Substitutions in a minibinder against a Pseudomonadota esterase

The binder, a protein of 89 residues, covered a largely helical surface of an esterase from Pseudomonadota. Two stretches of the target chain formed this surface, one rich in threonine and basic residues, the other exposing isoleucine and methionine among polar and charged side chains. All structures and effects on binding were computed, not measured.

Target sequence (possibly one domain of the enzyme): MAPLDSMDAYIAYAEKQAAFVSQVSLYTYIKTRAGTQWPKLFEDETYLKSMKMARWHIFGAAVADLSIYLGAMLVKRGAADARTAQDLSRQVIIRILSNYQQDDIPAKDFAEMTDEGLLRCDHADWTELAEGPAAFQPSADALIRWAPIADELKTLDEEIVRNSIHMRWINVRRDIKDNLVADAVIASA

Starting binder: MIDFDDDDEDDKEKKNILKVYKLSKDEIKSIIEIIAKGEEFDDQLEIFFKDYDPKSPKSNKKFGAFLNLHALLPEISPDYVFKLVDFLD

Predicted complex (target, then binder):
Amino acid sequence: MAPLDSMDAYIAYAEKQAAFVSQVSLYTYIKTRAGTQWPKLFEDETYLKSMKMARWHIFGAAVADLSIYLGAMLVKRGAADARTAQDLSRQVIIRILSNYQQDDIPAKDFAEMTDEGLLRCDHADWTELAEGPAAFQPSADALIRWAPIADELKTLDEEIVRNSIHMRWINVRRDIKDNLVADAVIASA
Amino acid sequence: MIDFDDDDEDDKEKKNILKVYKLSKDEIKSIIEIIAKGEEFDDQLEIFFKDYDPKSPKSNKKFGAFLNLHALLPEISPDYVFKLVDFLD
């Protein structure tokens, strides 16, 4: 894996990982619950719209999670104070999500995702978030909330589904911890 | 910090996730073998869940373990997963 040694490198990595984790976590949950009927669901235009809305909301939450985690890691490594962590985390959110402002997501939902992420940056406890798992709760919440699966089933599945996305975030956090060059990220900002 | 490898901390988190399913080592080995065949996810589902009952707590534990072990891909070697299982009580 290439070093994460600039804001541009981290932003490109975070965008790719947020897209991958949001899509794979959502689609494997849907396929597992739909069983042999999942091809019919993926042909249904109304269901496809619900899946697309879910994927975007999970993606937006995942971008915010990864943005917050950058700020937390910069503070943990002594490369940034809290104000710098806030500013850089906000930049990651804004720069990633601006790539999609002209896509087919509703402008209201896009604005809400961005505002929620920026609010998280503004109220973050960077020392707590440096432990890792806490930064990644909102994308798990988004998966549960937005997955187009009956609420009764989602209630039964909650622990399983949270664990599946948490498992994926463990390896993403390891890759960030091993490859982040905090001083170089600061110098590039 | 020299006393702890980052991989060991991550492995502890993975062990904690898998521990909640309380499956035997033999059950976990069966799941690994299905996933390691490299078949498409849908084919693995059909093989693993032929008798699946979504209302059964036992079936739900197997479903949860399958989904969470599948989330380890591509890092689901038998040697690696057996190390995770060997540390469970």

Each design modified the best design so far and was compared with it; substitutions were carried forward only where stated. Substituted residues belong to the binder and their contact partners to the target.

The first design was L45V/E46K/N60H/F63M. Leu45 had packed against target Lys31 and Thr32, and Phe63 against Thr32 and Ile160, while Glu46 and Asn60 only grazed the surface. In predicted binding, the variant was far superior, and it was carried forward. His60 hydrogen-bonded to target Asp157 and the Leu156 backbone and packed against Leu156 and Ile160. Met63 lay against Thr32 and Arg33, and Val45 against Lys31 and Gly35. The longer reach of histidine plausibly helped, although no substitution was tested alone.

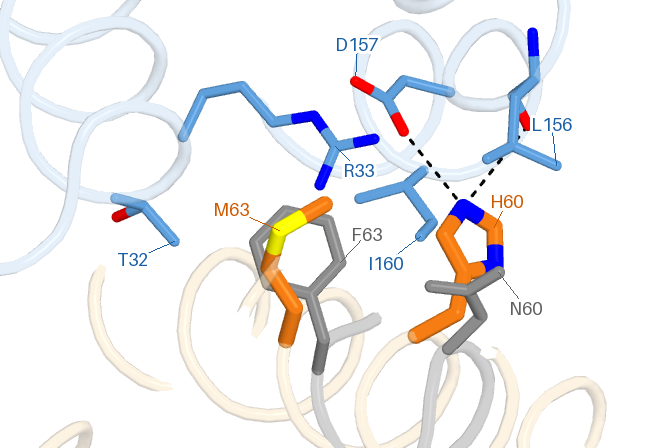
F63M and N60H near target Thr32, Arg33, Leu156, Asp157 and Ile160, with old side chains gray, new ones orange and target residues blue. Here and below, any dashes link polar atoms that lie close in one sampled model; only those that persist from model to model count as bonds in the text.

D42R/F66Y/L67Y altered Asp42, which paired with target Lys31, Phe66, which brushed Thr32, and Leu67, which rested on Thr28, Tyr29 and Thr32. Modelled target engagement was greatly reduced, and no reliable pose emerged. Arginine may have repelled Lys31, and tyrosine may have crowded the leucine site.

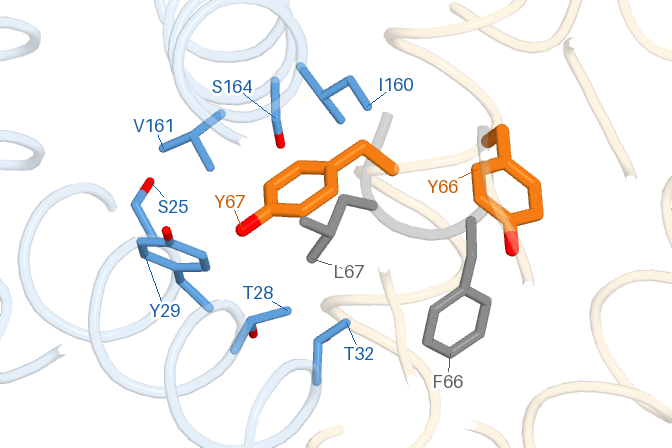
L67Y and F66Y near target Thr28, Tyr29, Thr32 and Ile160.

In D6G/K14W/V20S, Asp6 had contacted target Lys177 and Val20 had contacted Glu159, while Lys14 lay across Met167 and Ile170 and hydrogen-bonded to Asn171. The substitutions weakened predicted affinity. Trp14 retained only Met167, and Gly6 and Ser20 lost contact, suggesting a looser fit of the binder's first helix.

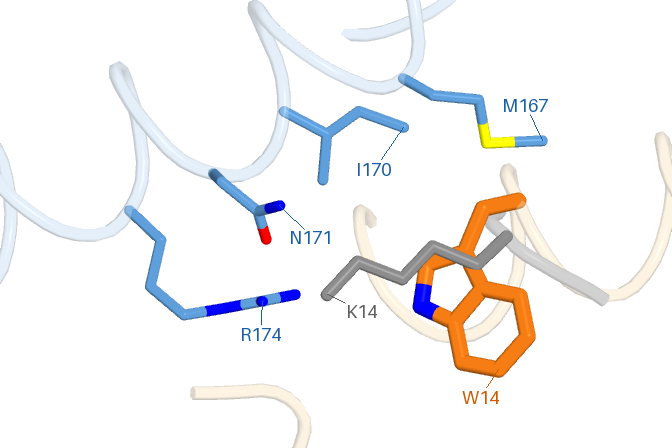
K14W near target Met167, Ile170, Asn171 and Arg174.

F49Y/N68S replaced Phe49, which packed against target Thr32 and Gly35, and Asn68, which touched Asn163. Our calculations indicated that the pair favored complex formation, and it was kept. Tyr49 preserved the ring packing and added a hydrogen bond to the Thr32 backbone, a plausible source of the gain. Ser68 made only slight contact.

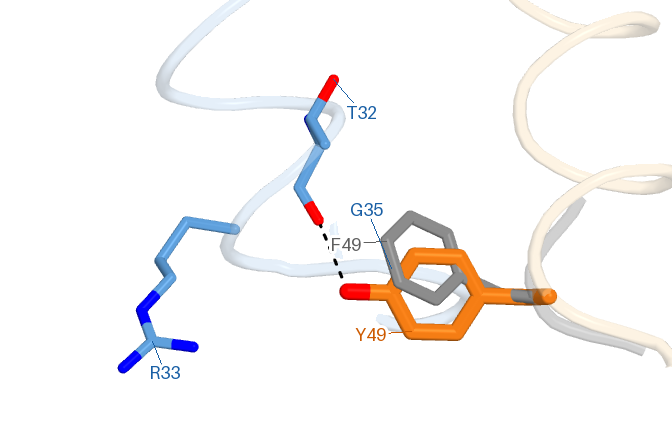
F49Y near target Thr32, Arg33 and Gly35.

L18M/F66M/A71G/L72M changed Leu18, Ala71 and Leu72, all seated on target Met167, and Phe66, now against Thr32. Predicted recognition of the target was far poorer, with no dependable placement of the binder. Flexible methionines and a helix-destabilizing glycine may have loosened the nonpolar cluster around Met167.

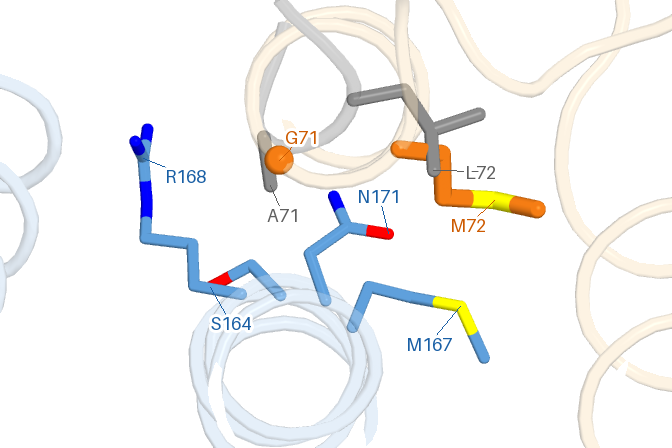
A71G and L72M near target Ser164, Met167, Arg168 and Asn171.

K12Q/I76N involved two residues without steady target contacts. Computed binding got better, and both substitutions were retained. Asn76 lightly touched target Asn171, while binder Glu13 and His60 formed hydrogen bonds to His166 and the Leu156 backbone, respectively. Asparagine may suit this polar edge, but the contacts of the new residues explained little.

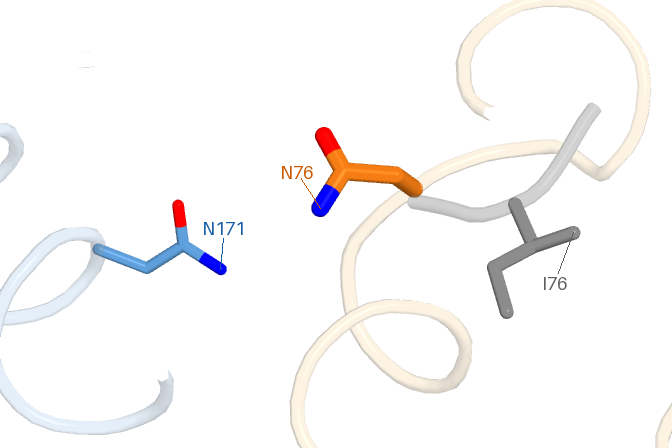
I76N near target Asn171.

D7Y/V45I/E75D/N76D altered Asp7, salt-bridged to target Arg174, Val45, against Gly35, and Glu75 and Asn76, which respectively hydrogen-bonded to and grazed Asn171. The result was predicted to be a far inferior binder. Tyr7 lost contact, Ile45 left Gly35, and the shorter Asp75 no longer bonded to Asn171. These losses probably acted together.

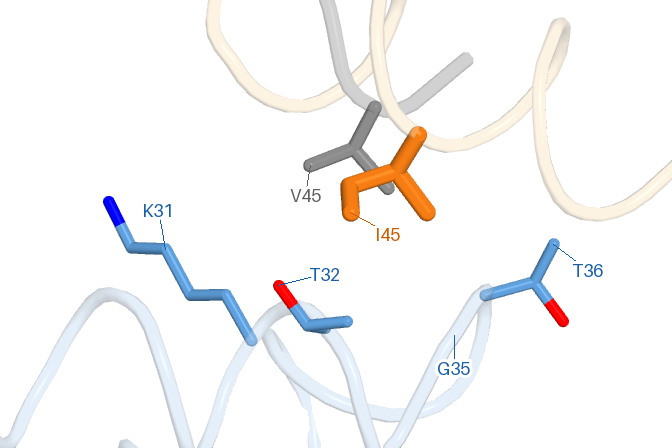
V45I near target Lys31, Thr32, Gly35 and Thr36.

In E13W/I17V/V20F/L72K, Glu13 had hydrogen-bonded to target His166, Ile17 and Leu72 had packed against Met167, and Val20 had touched Glu159. Computed engagement fell steeply, leaving the pose uncertain. Bulky rings on the first helix and a charge beside Met167 were both plausible causes.

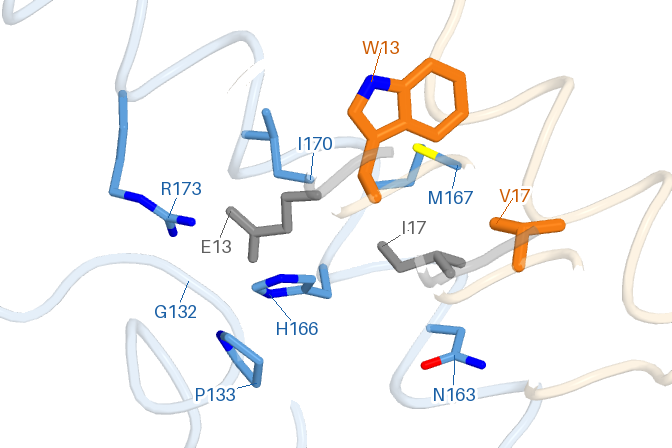
E13W and I17V, laid onto the earlier pose, near target Pro133, Asn163, His166, Met167 and Ile170.

D11E/F41W/L67S changed Asp11, paired with target Arg174, Phe41, against Thr28 and Lys31, and Leu67, against Thr28, Tyr29 and Thr32. Predicted affinity weakened sharply. Trp41 kept the same partners, but Glu11 lost the salt bridge and Ser67 hardly reached the surface, probably leaving the leucine site unfilled.

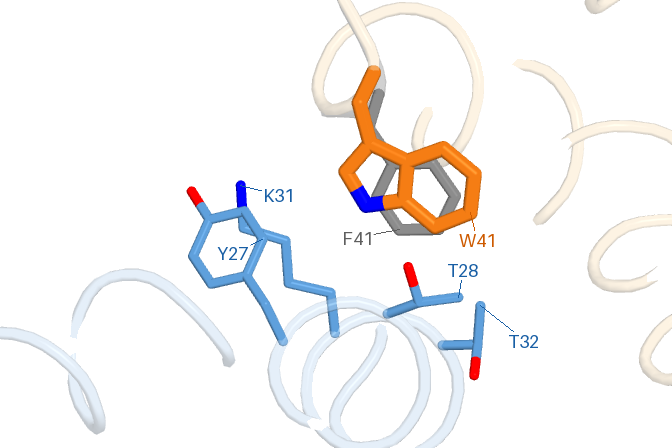
F41W near target Tyr27, Thr28, Lys31 and Thr32.

L67D/E75Q replaced the same leucine along with Glu75, the hydrogen-bond partner of target Asn171. Our calculations indicated that this strongly disfavored complex formation. Gln75 touched Asn171 without bonding, and Asp67 made only glancing contacts. Together with the serine and tyrosine variants, this suggested that position 67 needed a medium-sized nonpolar side chain.

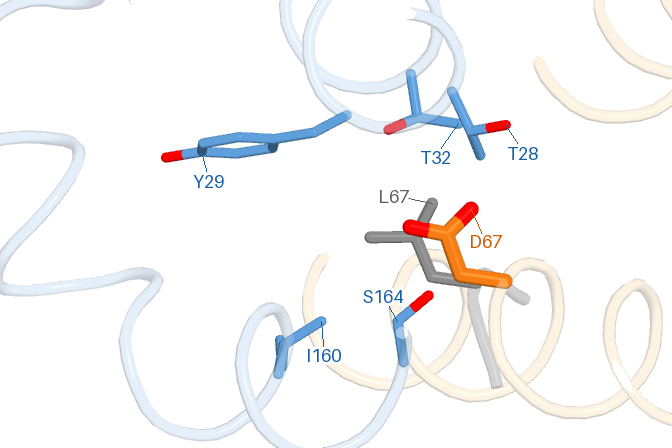
L67D near target Thr28, Tyr29, Thr32, Ile160 and Ser164.

M63F/A71N restored phenylalanine where Met63 touched target Thr32, Arg33 and Ile160, and replaced Ala71, which sat against Met167 and Arg168. Modelled recognition was poorer. Phe63 exchanged Ile160 for Tyr29, Asn71 left Met167 and bonded to the Ser164 backbone, and binder His60 lost its bond to Leu156. The new hydrogen bond apparently did not offset these losses.

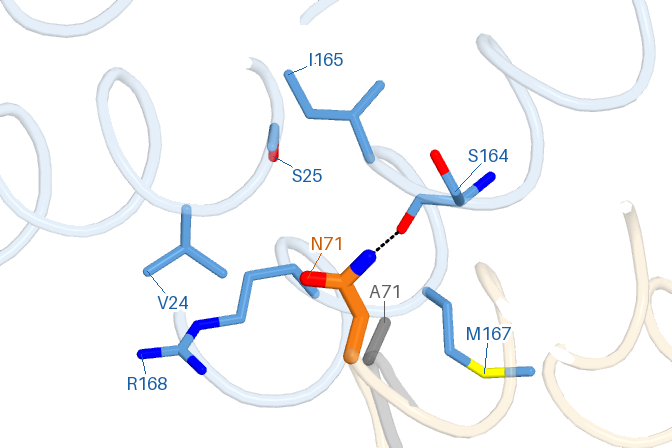
A71N near target Ser164, Met167 and Arg168.

H60I/N76L altered His60, hydrogen-bonded to target Leu156 and Asp157, and Asn76, at the edge of Asn171. Predicted binding got much worse, and the binder could not be placed with confidence. Neither aliphatic side chain can form hydrogen bonds, a loss that likely mattered more at position 60.

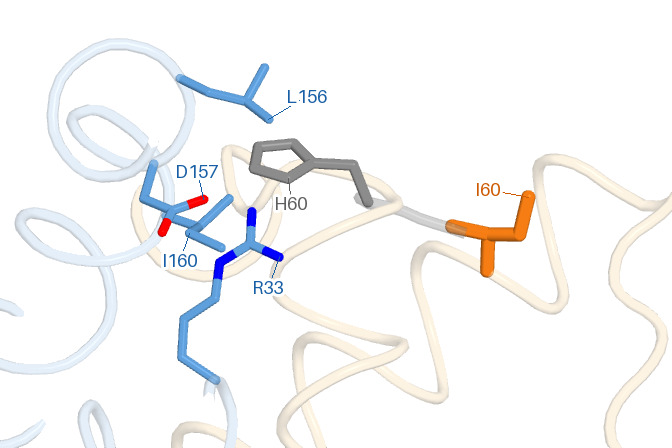
H60I, laid onto the earlier pose, near target Arg33, Leu156, Asp157 and Ile160.

D11E/V20Y lengthened Asp11, the partner of target Arg174, and enlarged Val20, which touched Glu159. The modelled binder was far inferior and had no well-defined pose. As with phenylalanine, a ring at position 20 may have been too large, although Glu11 had also appeared in an earlier unfavorable design.

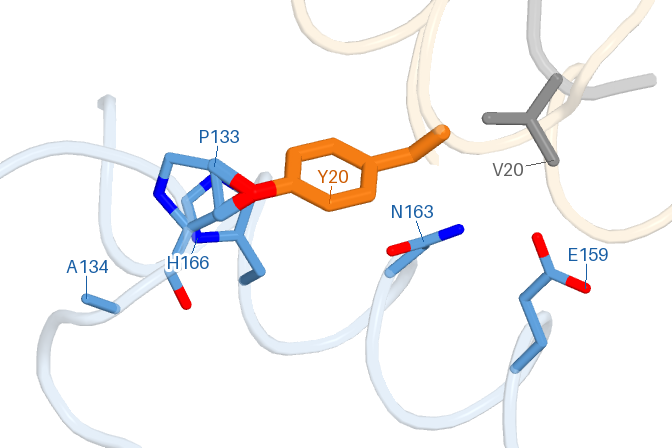
V20Y near target Pro133, Glu159, Asn163 and His166.

In D7N/K14M/F41L/Y49H, Asp7 had paired with target Arg174, Lys14 had bonded to Asn171, Phe41 had rested on Thr28 and Lys31, and Tyr49 had bonded to the Thr32 backbone. Predicted engagement was greatly reduced, without a trustworthy pose. Disturbing polar contacts on both stretches of the target at once may have been responsible.

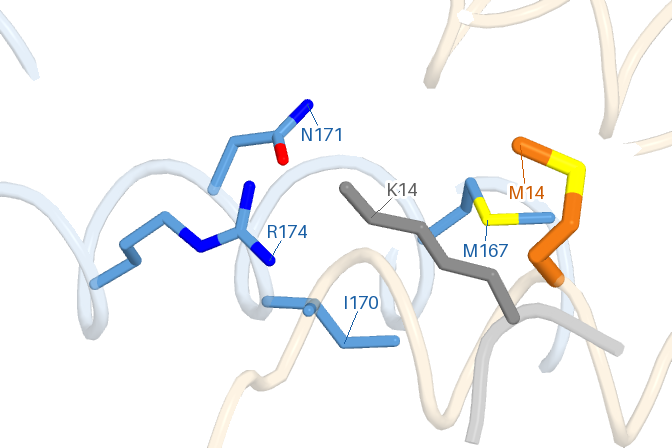
K14M, laid onto the earlier pose, near target Met167, Ile170, Asn171 and Arg174.

V45E/L72A replaced Val45, against target Gly35, and Leu72, against Met167. The pair greatly weakened computed affinity. Ala72 still touched Met167, but Glu45 lost contact, and binder Asp42 lost its salt bridge to Lys31. A carboxylate probably fitted poorly against the exposed backbone at Gly35, and alanine offered less packing surface.

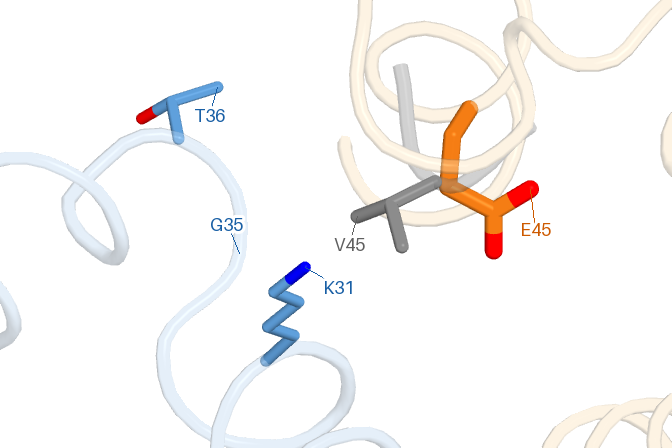
V45E near target Lys31, Gly35 and Thr36.

F41L/I47L/P74N changed Phe41, against target Thr28 and Lys31, and Ile47 and Pro74, which had no steady contacts. Our calculations indicated that it favored complex formation, and it was carried forward. Leu41 kept the same partners and Leu47 made no contact, whereas Asn74 packed against Phe20 and hydrogen-bonded to Arg168. Binder Glu13 also gained a salt bridge to Arg173. The new reach of position 74 offered a likely explanation, and Leu41 was evidently tolerated here.

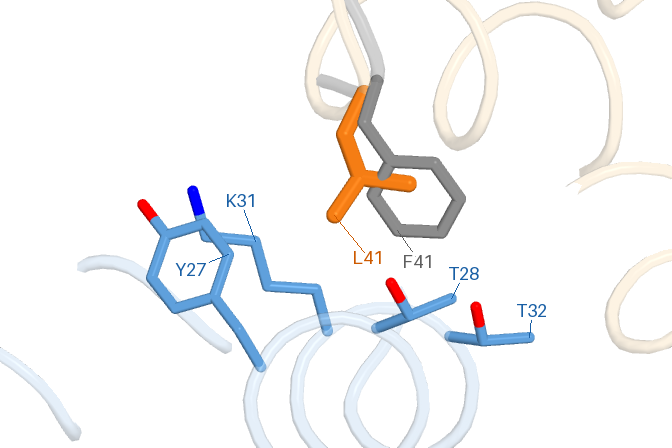
F41L near target Tyr27, Thr28, Lys31 and Thr32.

M1S/D3K/D11N altered two N-terminal residues without steady contacts and Asp11, paired with target Arg174. Predicted recognition was essentially intact, and the substitutions were not retained. Asn11 lost the salt bridge, which thus seemed dispensable, perhaps because other binder aspartates lay nearby. Its loss alone was therefore unlikely to explain the Glu11 results.

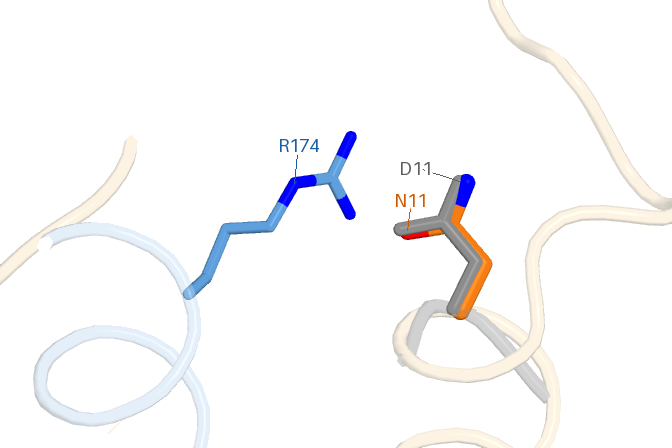
D11N near target Arg174.

I35L/S59G involved Ile35 and Ser59, neither in steady contact with the target. Computed binding stayed about where it was, and the pair was not kept. The new residues also remained off the interface, consistent with their lack of effect.

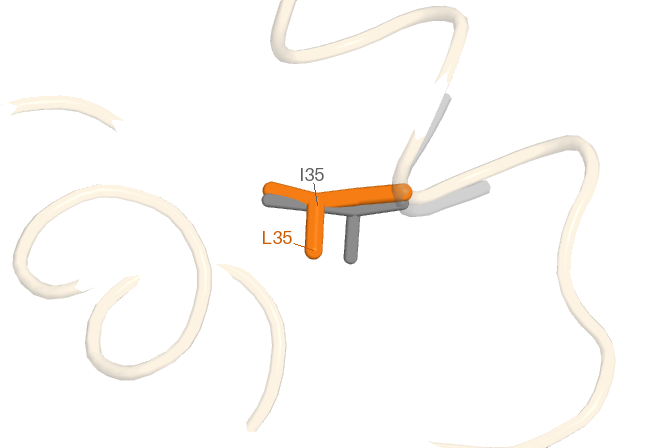
I35L, with no target residue close enough to be drawn.

The best design overall combined L45V/E46K/N60H/F63M, F49Y/N68S, K12Q/I76N and F41L/I47L/P74N. It was predicted to bind far better than the starting binder, with a confidently modelled interface.

Final binder: MIDFDDDDEDDQEKKNILKVYKLSKDEIKSIIEIIAKGEELDDQVKLFYKDYDPKSPKSHKKMGAFLSLHALLNENSPDYVFKLVDFLD

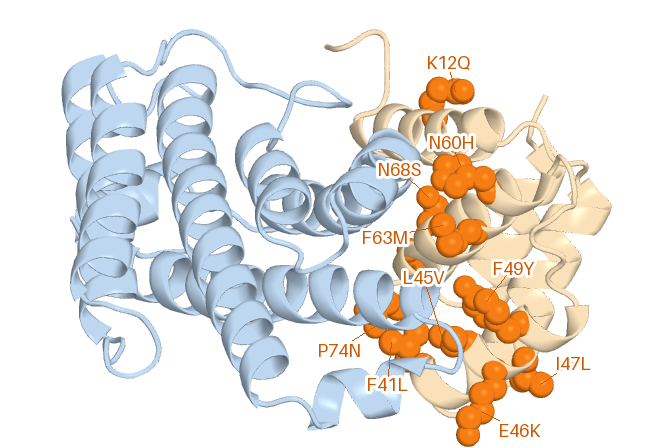
The final complex, with the target pale blue, the binder pale orange and side chains that differ from the start as orange spheres.

Substitutions were always tested in groups, so preferences at single positions remained inferences. The predictions favored nonpolar packing in two areas: binder Ile17, Leu18, Ala71 and Leu72 around target Met167, and binder Leu41, Val45, Met63, Phe66 and Leu67 along the target surface from Thr28 to Gly35.

Around this packing, they favored polar side chains able to reach a partner: binder His60 to target Leu156 and Asp157, Tyr49 to the Thr32 backbone, Asn74 to Arg168, Tyr21 to Asn163, and Lys14 and Asn76 to Asn171, with Glu75 alongside. Acidic binder residues complemented the target's basic ones, with Asp42 at Lys31, Glu13 at Arg173, and Asp7 and Asp10 at Arg174. The predictions argued against polar or aromatic replacements for binder Leu67, rings at positions 13, 14 and 20, charge at 45 and 72, charge reversal at 42, and loss of hydrogen bonding at 60.